# Interface substitutions in a minibinder against a Halorubrum DUF86 protein

The target is a DUF86 domain-containing protein from Halorubrum, and the sequence used may represent one domain of it. Its binding site is almost entirely helical and mixes nonpolar surface with acidic side chains.

Target sequence: MSLQSAYREDLRELVAALDDRGIFRPGEREAWDEGIEQADDMSELMMTGEALHAAMVDREGVDEVVSEHTEERTQAFV

Starting binder, 75 residues in three helices: MLSEEREEALEFLEERLRVLKDPDAPVSPEYLRRVEEMKAEAAEAARRRSGWWEFLAARLSGLAERLRERRRRRR

All structures and binding changes described here are computed, not measured in the laboratory. Target residues are labelled as such, and all others belong to the binder. Each round modifies the parent sequence, meaning the best design up to that point.

In the starting complex, binder helix 1 brings R16 to target Y7, E50 and H53. Helix 2 crosses target M46 and M47 and pairs R49 with target D40 and E44. Helix 3 covers target W32 and an alanine patch around target A51 and A55.

## The flanks of the site and the start of helix 3

Round 1 combines R6I, R49N, R59F and L63V: predicted binding goes down. In the parent, R6 hydrogen-bonds to the backbone of target F77, R49 forms its salt bridges, R59 lies on the alanine patch, and L63 grazes target E50 and A54. The variant cannot be placed reliably on the target. Removing three arginines opposite an acidic protein may contribute, but no substitution is isolated.

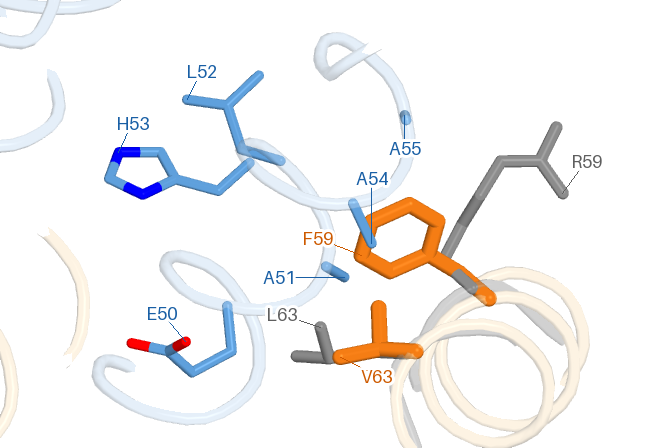
R59F and L63V overlaid on the parent pose near target E50, A51, A54 and A55, with old side chains gray, new ones orange and target residues blue. The close-ups each come from a single predicted structure, whose polar contacts are dashed; the description keeps to bonds found in a majority of the models.

When G51P is introduced in round 2, predicted binding improves. Neither glycine nor proline keeps contact with the target, so contacts do not explain the gain. Position 51 sits at the start of helix 3, where proline is often well tolerated and may stiffen the backbone next to W52 and W53. G51P is carried forward.

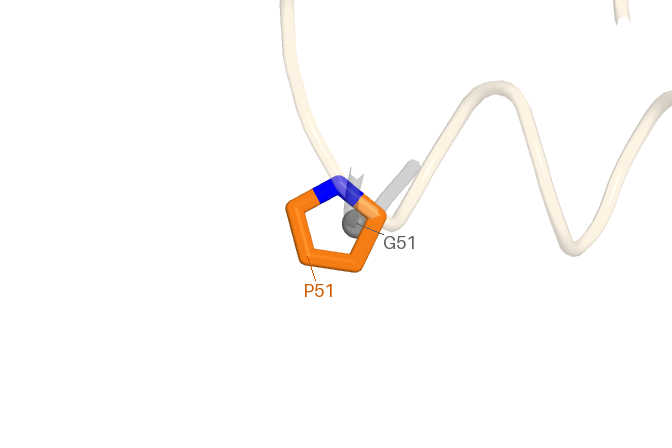
G51P, with no target residue close enough to be drawn.

Taken together, E5I, L10M, L17Y and R49N in round 3 appear to disfavor binding in the prediction. Y17 trades the leucine's contact with target S67 for a hydrogen bond to target D10 and packing against target H69 and T70. However, I5 only brushes target L3, M10 loses target T74, and R16 loses its bond to target H53. The short, neutral N49 gives up both the salt bridges and a hydrogen bond to the backbone of target Q38. These losses probably outweigh anything the tyrosine adds.

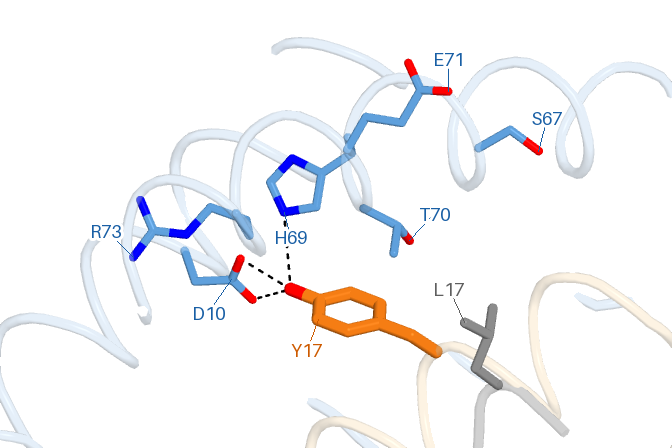
L17Y among target D10, S67, H69 and T70.

## Target E50 and the alanine patch

The round 4 variant, with R16K, M38L, A42G and L63F, is predicted to be a far weaker binder than the parent sequence. R16, M38 and L63 all converge on target E50 in the parent, while A42 lightly touches target M47. No dependable pose emerges for the variant. Lysine keeps the charge of R16 but lacks its branched hydrogen-bonding group, one of several possible causes.

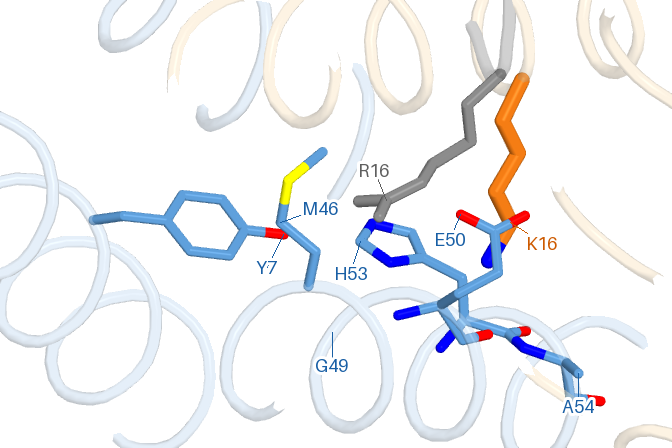
R16K overlaid on the parent pose beside target Y7, E50 and H53.

Round 5 pairs L10S with R59L: predicted binding falls sharply. L10 normally rests against target T74 and F77, and R59 against target A51 and A55, but the variant's placement is uncertain. Serine removes nonpolar surface from helix 1, and leucine lacks the reach and charge of arginine, so either could be responsible.

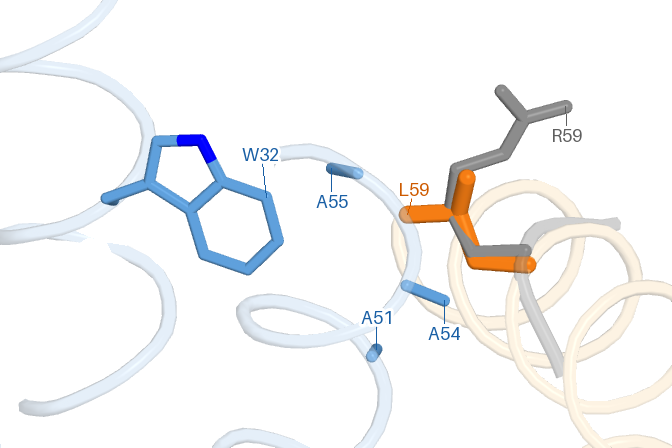
R59L near target W32, A51, A54 and A55.

When F12H, R34F, R59W and R66Y enter the parent sequence in round 6, modelled binding declines steeply. Beforehand, F12 covers target M46 and E50, R59 lies on the alanine patch, R66 skims target A54 and V57, and R34 has no lasting contact. The new contacts cannot be assigned. A more polar ring at position 12 and the exchange of three positive charges for aromatic bulk are both plausible costs.

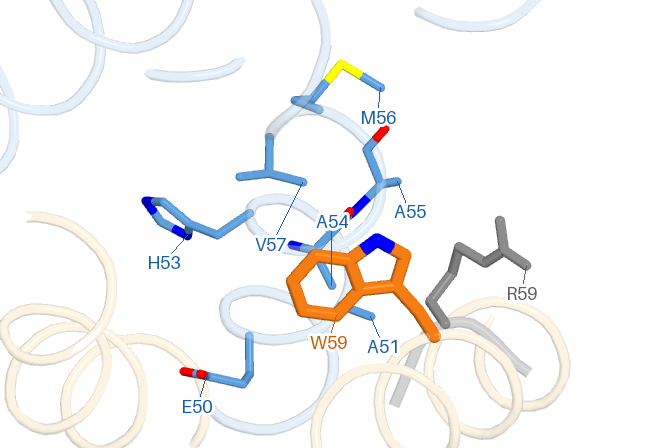
R59W overlaid on the parent pose near target E50, A51, A54 and A55.

## The surface between target W32 and M47

As a group, R6E, V19L, R48G and W53F in round 7 are predicted to favor binding. F53 keeps the tryptophan's contacts with target E44 and M47 using a smaller ring. E6 gives up hydrogen bonds to the backbone of target F77 and V78 and lies against target L3, while positions 19 and 48 remain off the interface.

Elsewhere, A9 gains target M42 and M46 and L10 gains target L3, whereas L13 leaves target F77 and E41 leaves target M47. This suggests that helix 1 settles differently, although no single substitution can be credited. All four are carried forward.

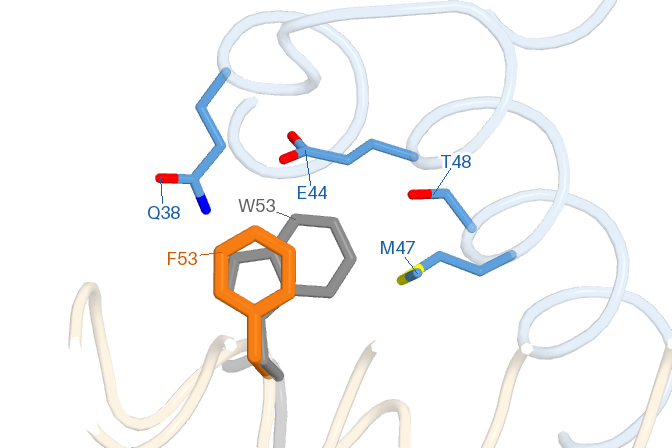
W53F beside target Q38, E44, M47 and T48.

The round 8 variant, with L19V, A42V, P51R and L56F, is expected to bind far more weakly than the new parent. L56 fits among target W32, M47, T48 and A51, and A42 sits just at target M47, so larger side chains may crowd this surface. The variant has no reliable pose to confirm that, and it also removes the proline favored in round 2.

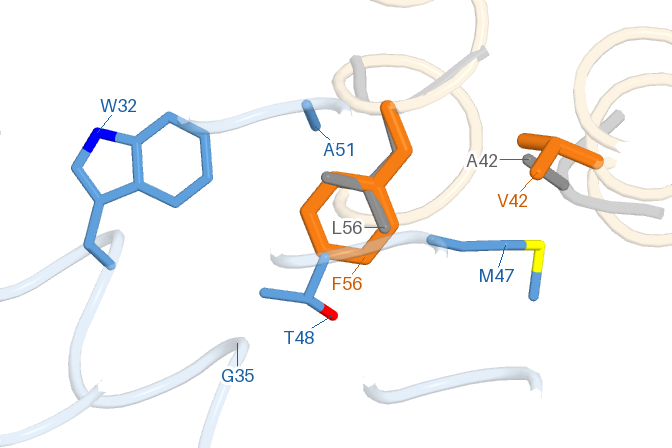
L56F and A42V near target W32, M47, T48 and A51.

Round 9 tests L56I alone: predicted binding stays about the same. Isoleucine retains target W32, M47 and A51 and loses target T48. An aliphatic side chain of equal size apparently fills the space about as well. The parent sequence keeps L56.

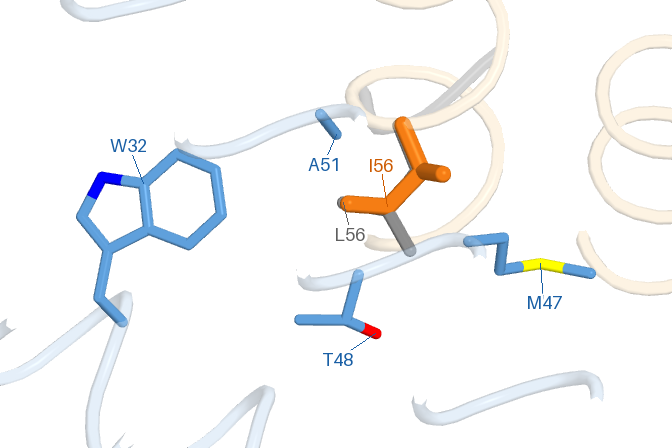
L56I among target W32, M47, T48 and A51.

When E41F, F53Y, R59W and L60F are introduced in round 10, computed binding declines greatly. Phenylalanine cannot make the hydrogen bond from E41 to target S43. The other substitutions add bulk where helix 3 already meets target E44, M47, E50, A51 and A55. Crowding is a reasonable inference, although the variant's position is unresolved.

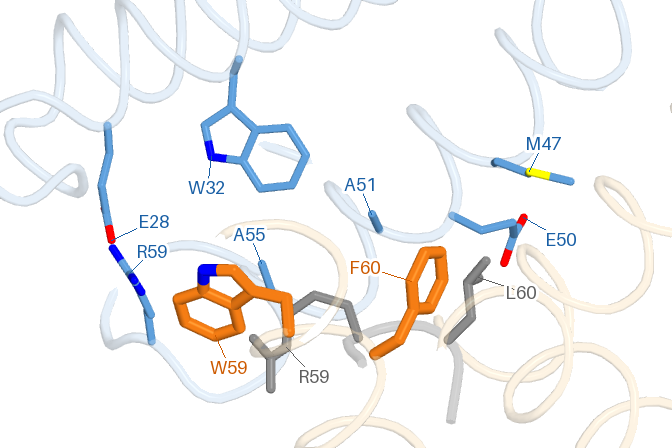
R59W and L60F near target W32, M47, E50, A51 and A55.

Taken together, F53W, F55K, A58P and S61G in round 11 are predicted to disfavor binding strongly. The binder shifts, W53 only grazes target M47, and K55 loses the contact that F55 makes with target W32. R49 also releases the backbone of target Q38, and L56 leaves target T48 and A51. Positions 58 and 61 make no steady contact, but proline and glycine within helix 3 may destabilize it. Unlike P51, P58 lies where the helix needs a backbone hydrogen bond that proline cannot donate.

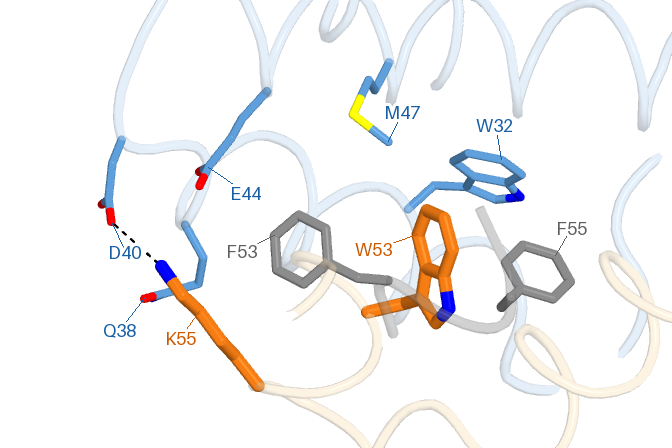
F53W and F55K near target W32, E44 and M47.

The round 12 variant, with M38F, K39L, A42I and R59F, is a far weaker predicted binder than the parent sequence. In the parent, M38 spreads over target M46, M47 and E50, A42 borders target M47, R59 covers the alanine patch, and K39 is off the interface. The variant yields no trustworthy pose. Rigid rings and a branched isoleucine may fit less readily than the flexible or small residues they replace.

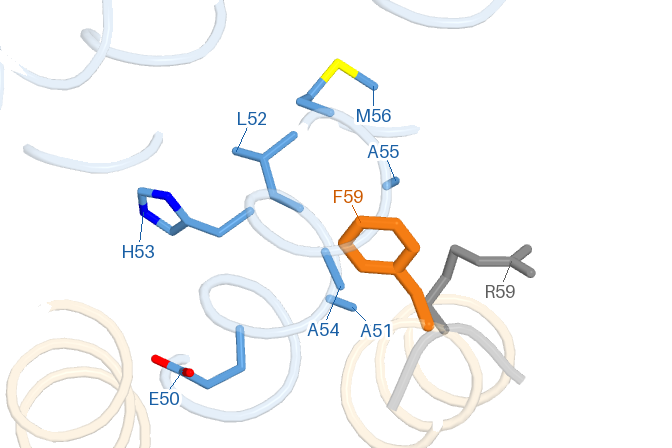
R59F overlaid on the parent pose near target E50, A51, A54 and A55.

Round 13 makes the single substitution F55W: predicted binding goes down sharply. Both rings lie against target W32, so the contacts do not account for the loss. The larger indole may fit less well there, but this is conjecture.

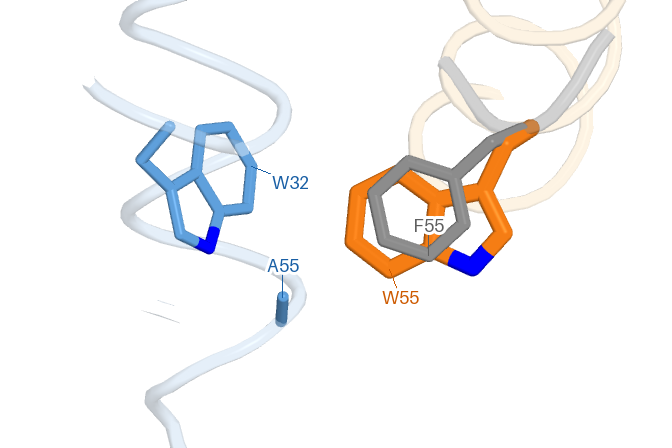
F55W beside target W32 and A55.

## Polar contacts of helices 1 and 2

When E41Q and R49S are introduced in round 14, predicted binding declines. Q41 preserves the hydrogen bond to target S43 and adds contact with target M47. S49 loses the arginine's links to target Q38, D40 and E44. F53 also leaves target E44, and L56 leaves target T48 and A51. Loss of R49 is the likelier cause, consistent with round 3, though it is not isolated.

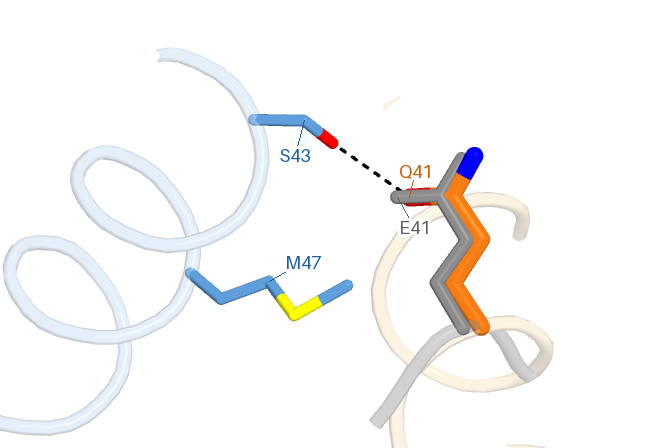
E41Q beside target S43 and M47.

Taken on its own, R16V in round 15 is predicted to disfavor binding strongly. R16 hydrogen-bonds to target Y7, forms a salt bridge with target E50 and lies along target H53. Valine is short and uncharged, and with it the binder has no well-defined placement. The arginine therefore appears to anchor helix 1.

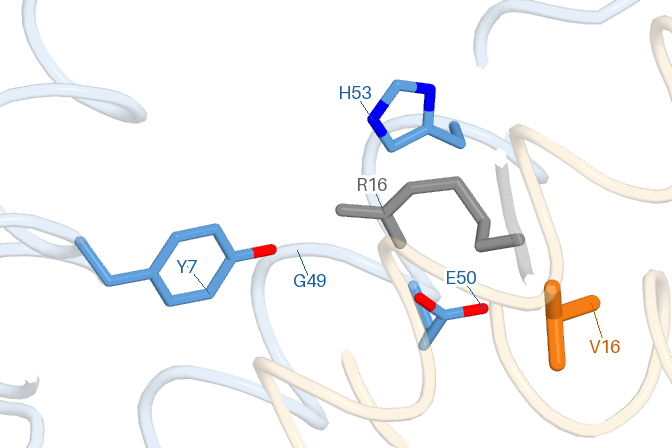
R16V overlaid on the parent pose near target Y7, E50 and H53.

The round 16 variant, with R16V, L17Y, A42R and L56F, is modelled as a far weaker binder than the parent sequence. Besides removing R16, it enlarges L17 at target T70 and T74, and both A42 and L56 beside target M47. Its own contacts are undetermined. R16V alone suffices for a large loss, so little can be inferred about the other three.

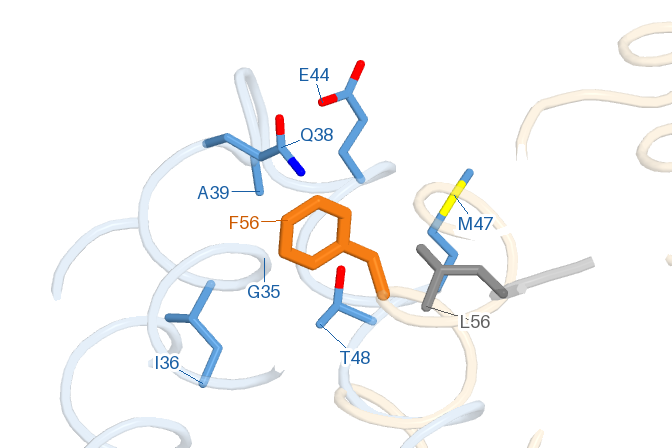
L56F overlaid on the parent pose near target G35, E44, M47 and T48.

## Around the junction of helices 2 and 3

Round 17 pairs F55G with L56I: predicted binding goes down. G55 has no side chain to meet target W32, I56 again misses target T48, and L60 loses target A51. Because L56I alone is about neutral, the glycine is the probable cause, through lost ring packing or a more flexible helix.

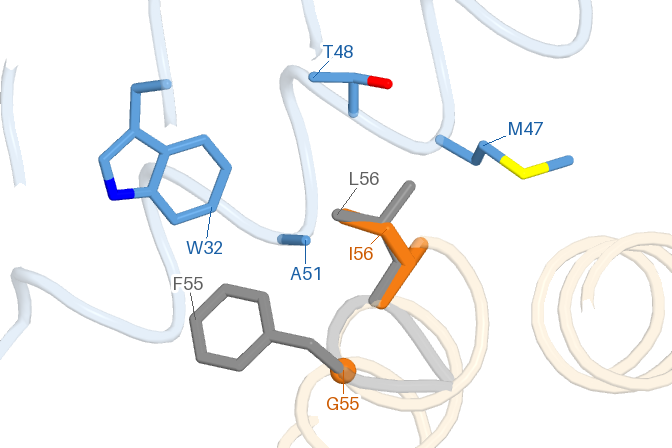
L56I and F55G near target W32, M47, T48 and A51.

When L10V, R16K, R49N and W52E are introduced in round 18, predicted binding declines steeply. V10 still touches target L3, and K16 keeps the salt bridge to target E50 but not the hydrogen bond to target Y7. N49 detaches from target Q38, D40 and E44, and E52 abandons the tryptophan's place on target A31, W32 and G35, where small residues leave room for a broad ring. L56 also loses target W32, M47 and T48. New packing by L20, L60 and L63 evidently does not compensate.

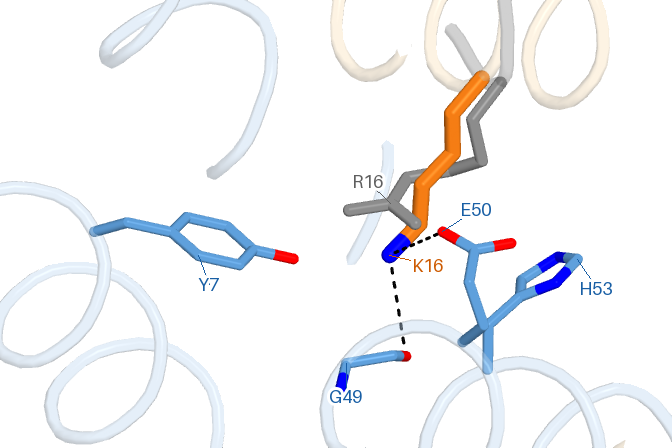
R16K beside target Y7, E50 and H53.

Taken as a pair, A45L and R74S in round 19 appear to favor binding in the prediction. A45 makes no steady contact, whereas L45 reaches from helix 2 to target E44 and M47, extending the nonpolar cover that F53 gives these residues. Position 74 is off the interface before and after. The leucine is the more plausible source of the gain, although it is not tested alone. Both substitutions are kept.

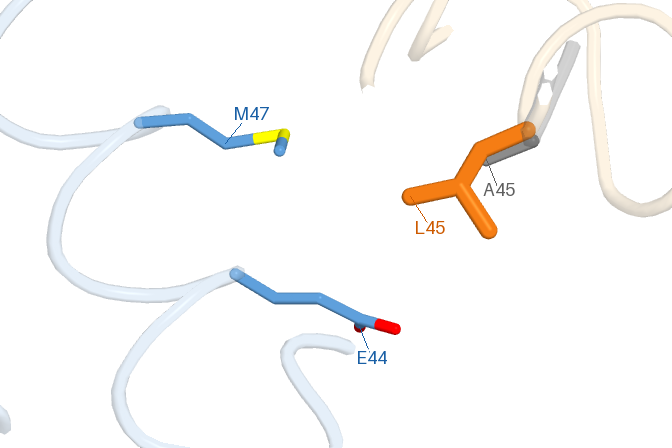
A45L beside target E44 and M47.

## The whole interface

The round 19 design is the best overall. It carries R6E, V19L, A45L, R48G, G51P, W53F and R74S, has a confidently modelled interface, and is predicted to bind far better than the starting binder.

Final sequence: MLSEEEEEALEFLEERLRLLKDPDAPVSPEYLRRVEEMKAEAAELARGRSPWFEFLAARLSGLAERLRERRRRSR

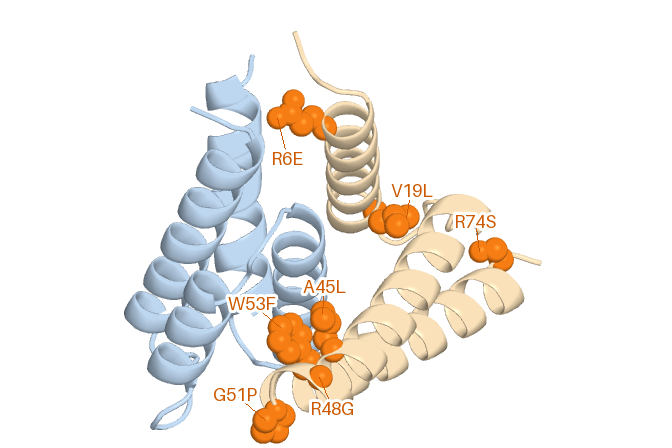
The final complex, with the target pale blue, the binder pale orange and the side chains that differ from the start as orange spheres.

The predictions favor a binder that combines arginines at the target's acidic residues with closely sized nonpolar packing. Position 16 calls for arginine against target Y7, E50 and H53. Arginine is also favored at position 49, against target D40 and E44, and at position 59, over the alanine patch, although the evidence for both comes only from combined substitutions.

Around target M47, the favored design uses flexible M38, small A42, aliphatic L45 and aromatic F53. Around target W32, it uses tryptophan at 52, phenylalanine at 55 and leucine at 56, where isoleucine serves about equally. Proline is favored at position 51, at the start of helix 3.

The predictions argue against shortening the arginines at 16, 49 and 59, removing the rings at 52 and 55, and enlarging F55. Less directly, they also disfavor new aromatic bulk at 56, 59 and 60, and proline or glycine in the middle of helix 3. Added size appears most useful where a small side chain falls short of the target, as at position 45.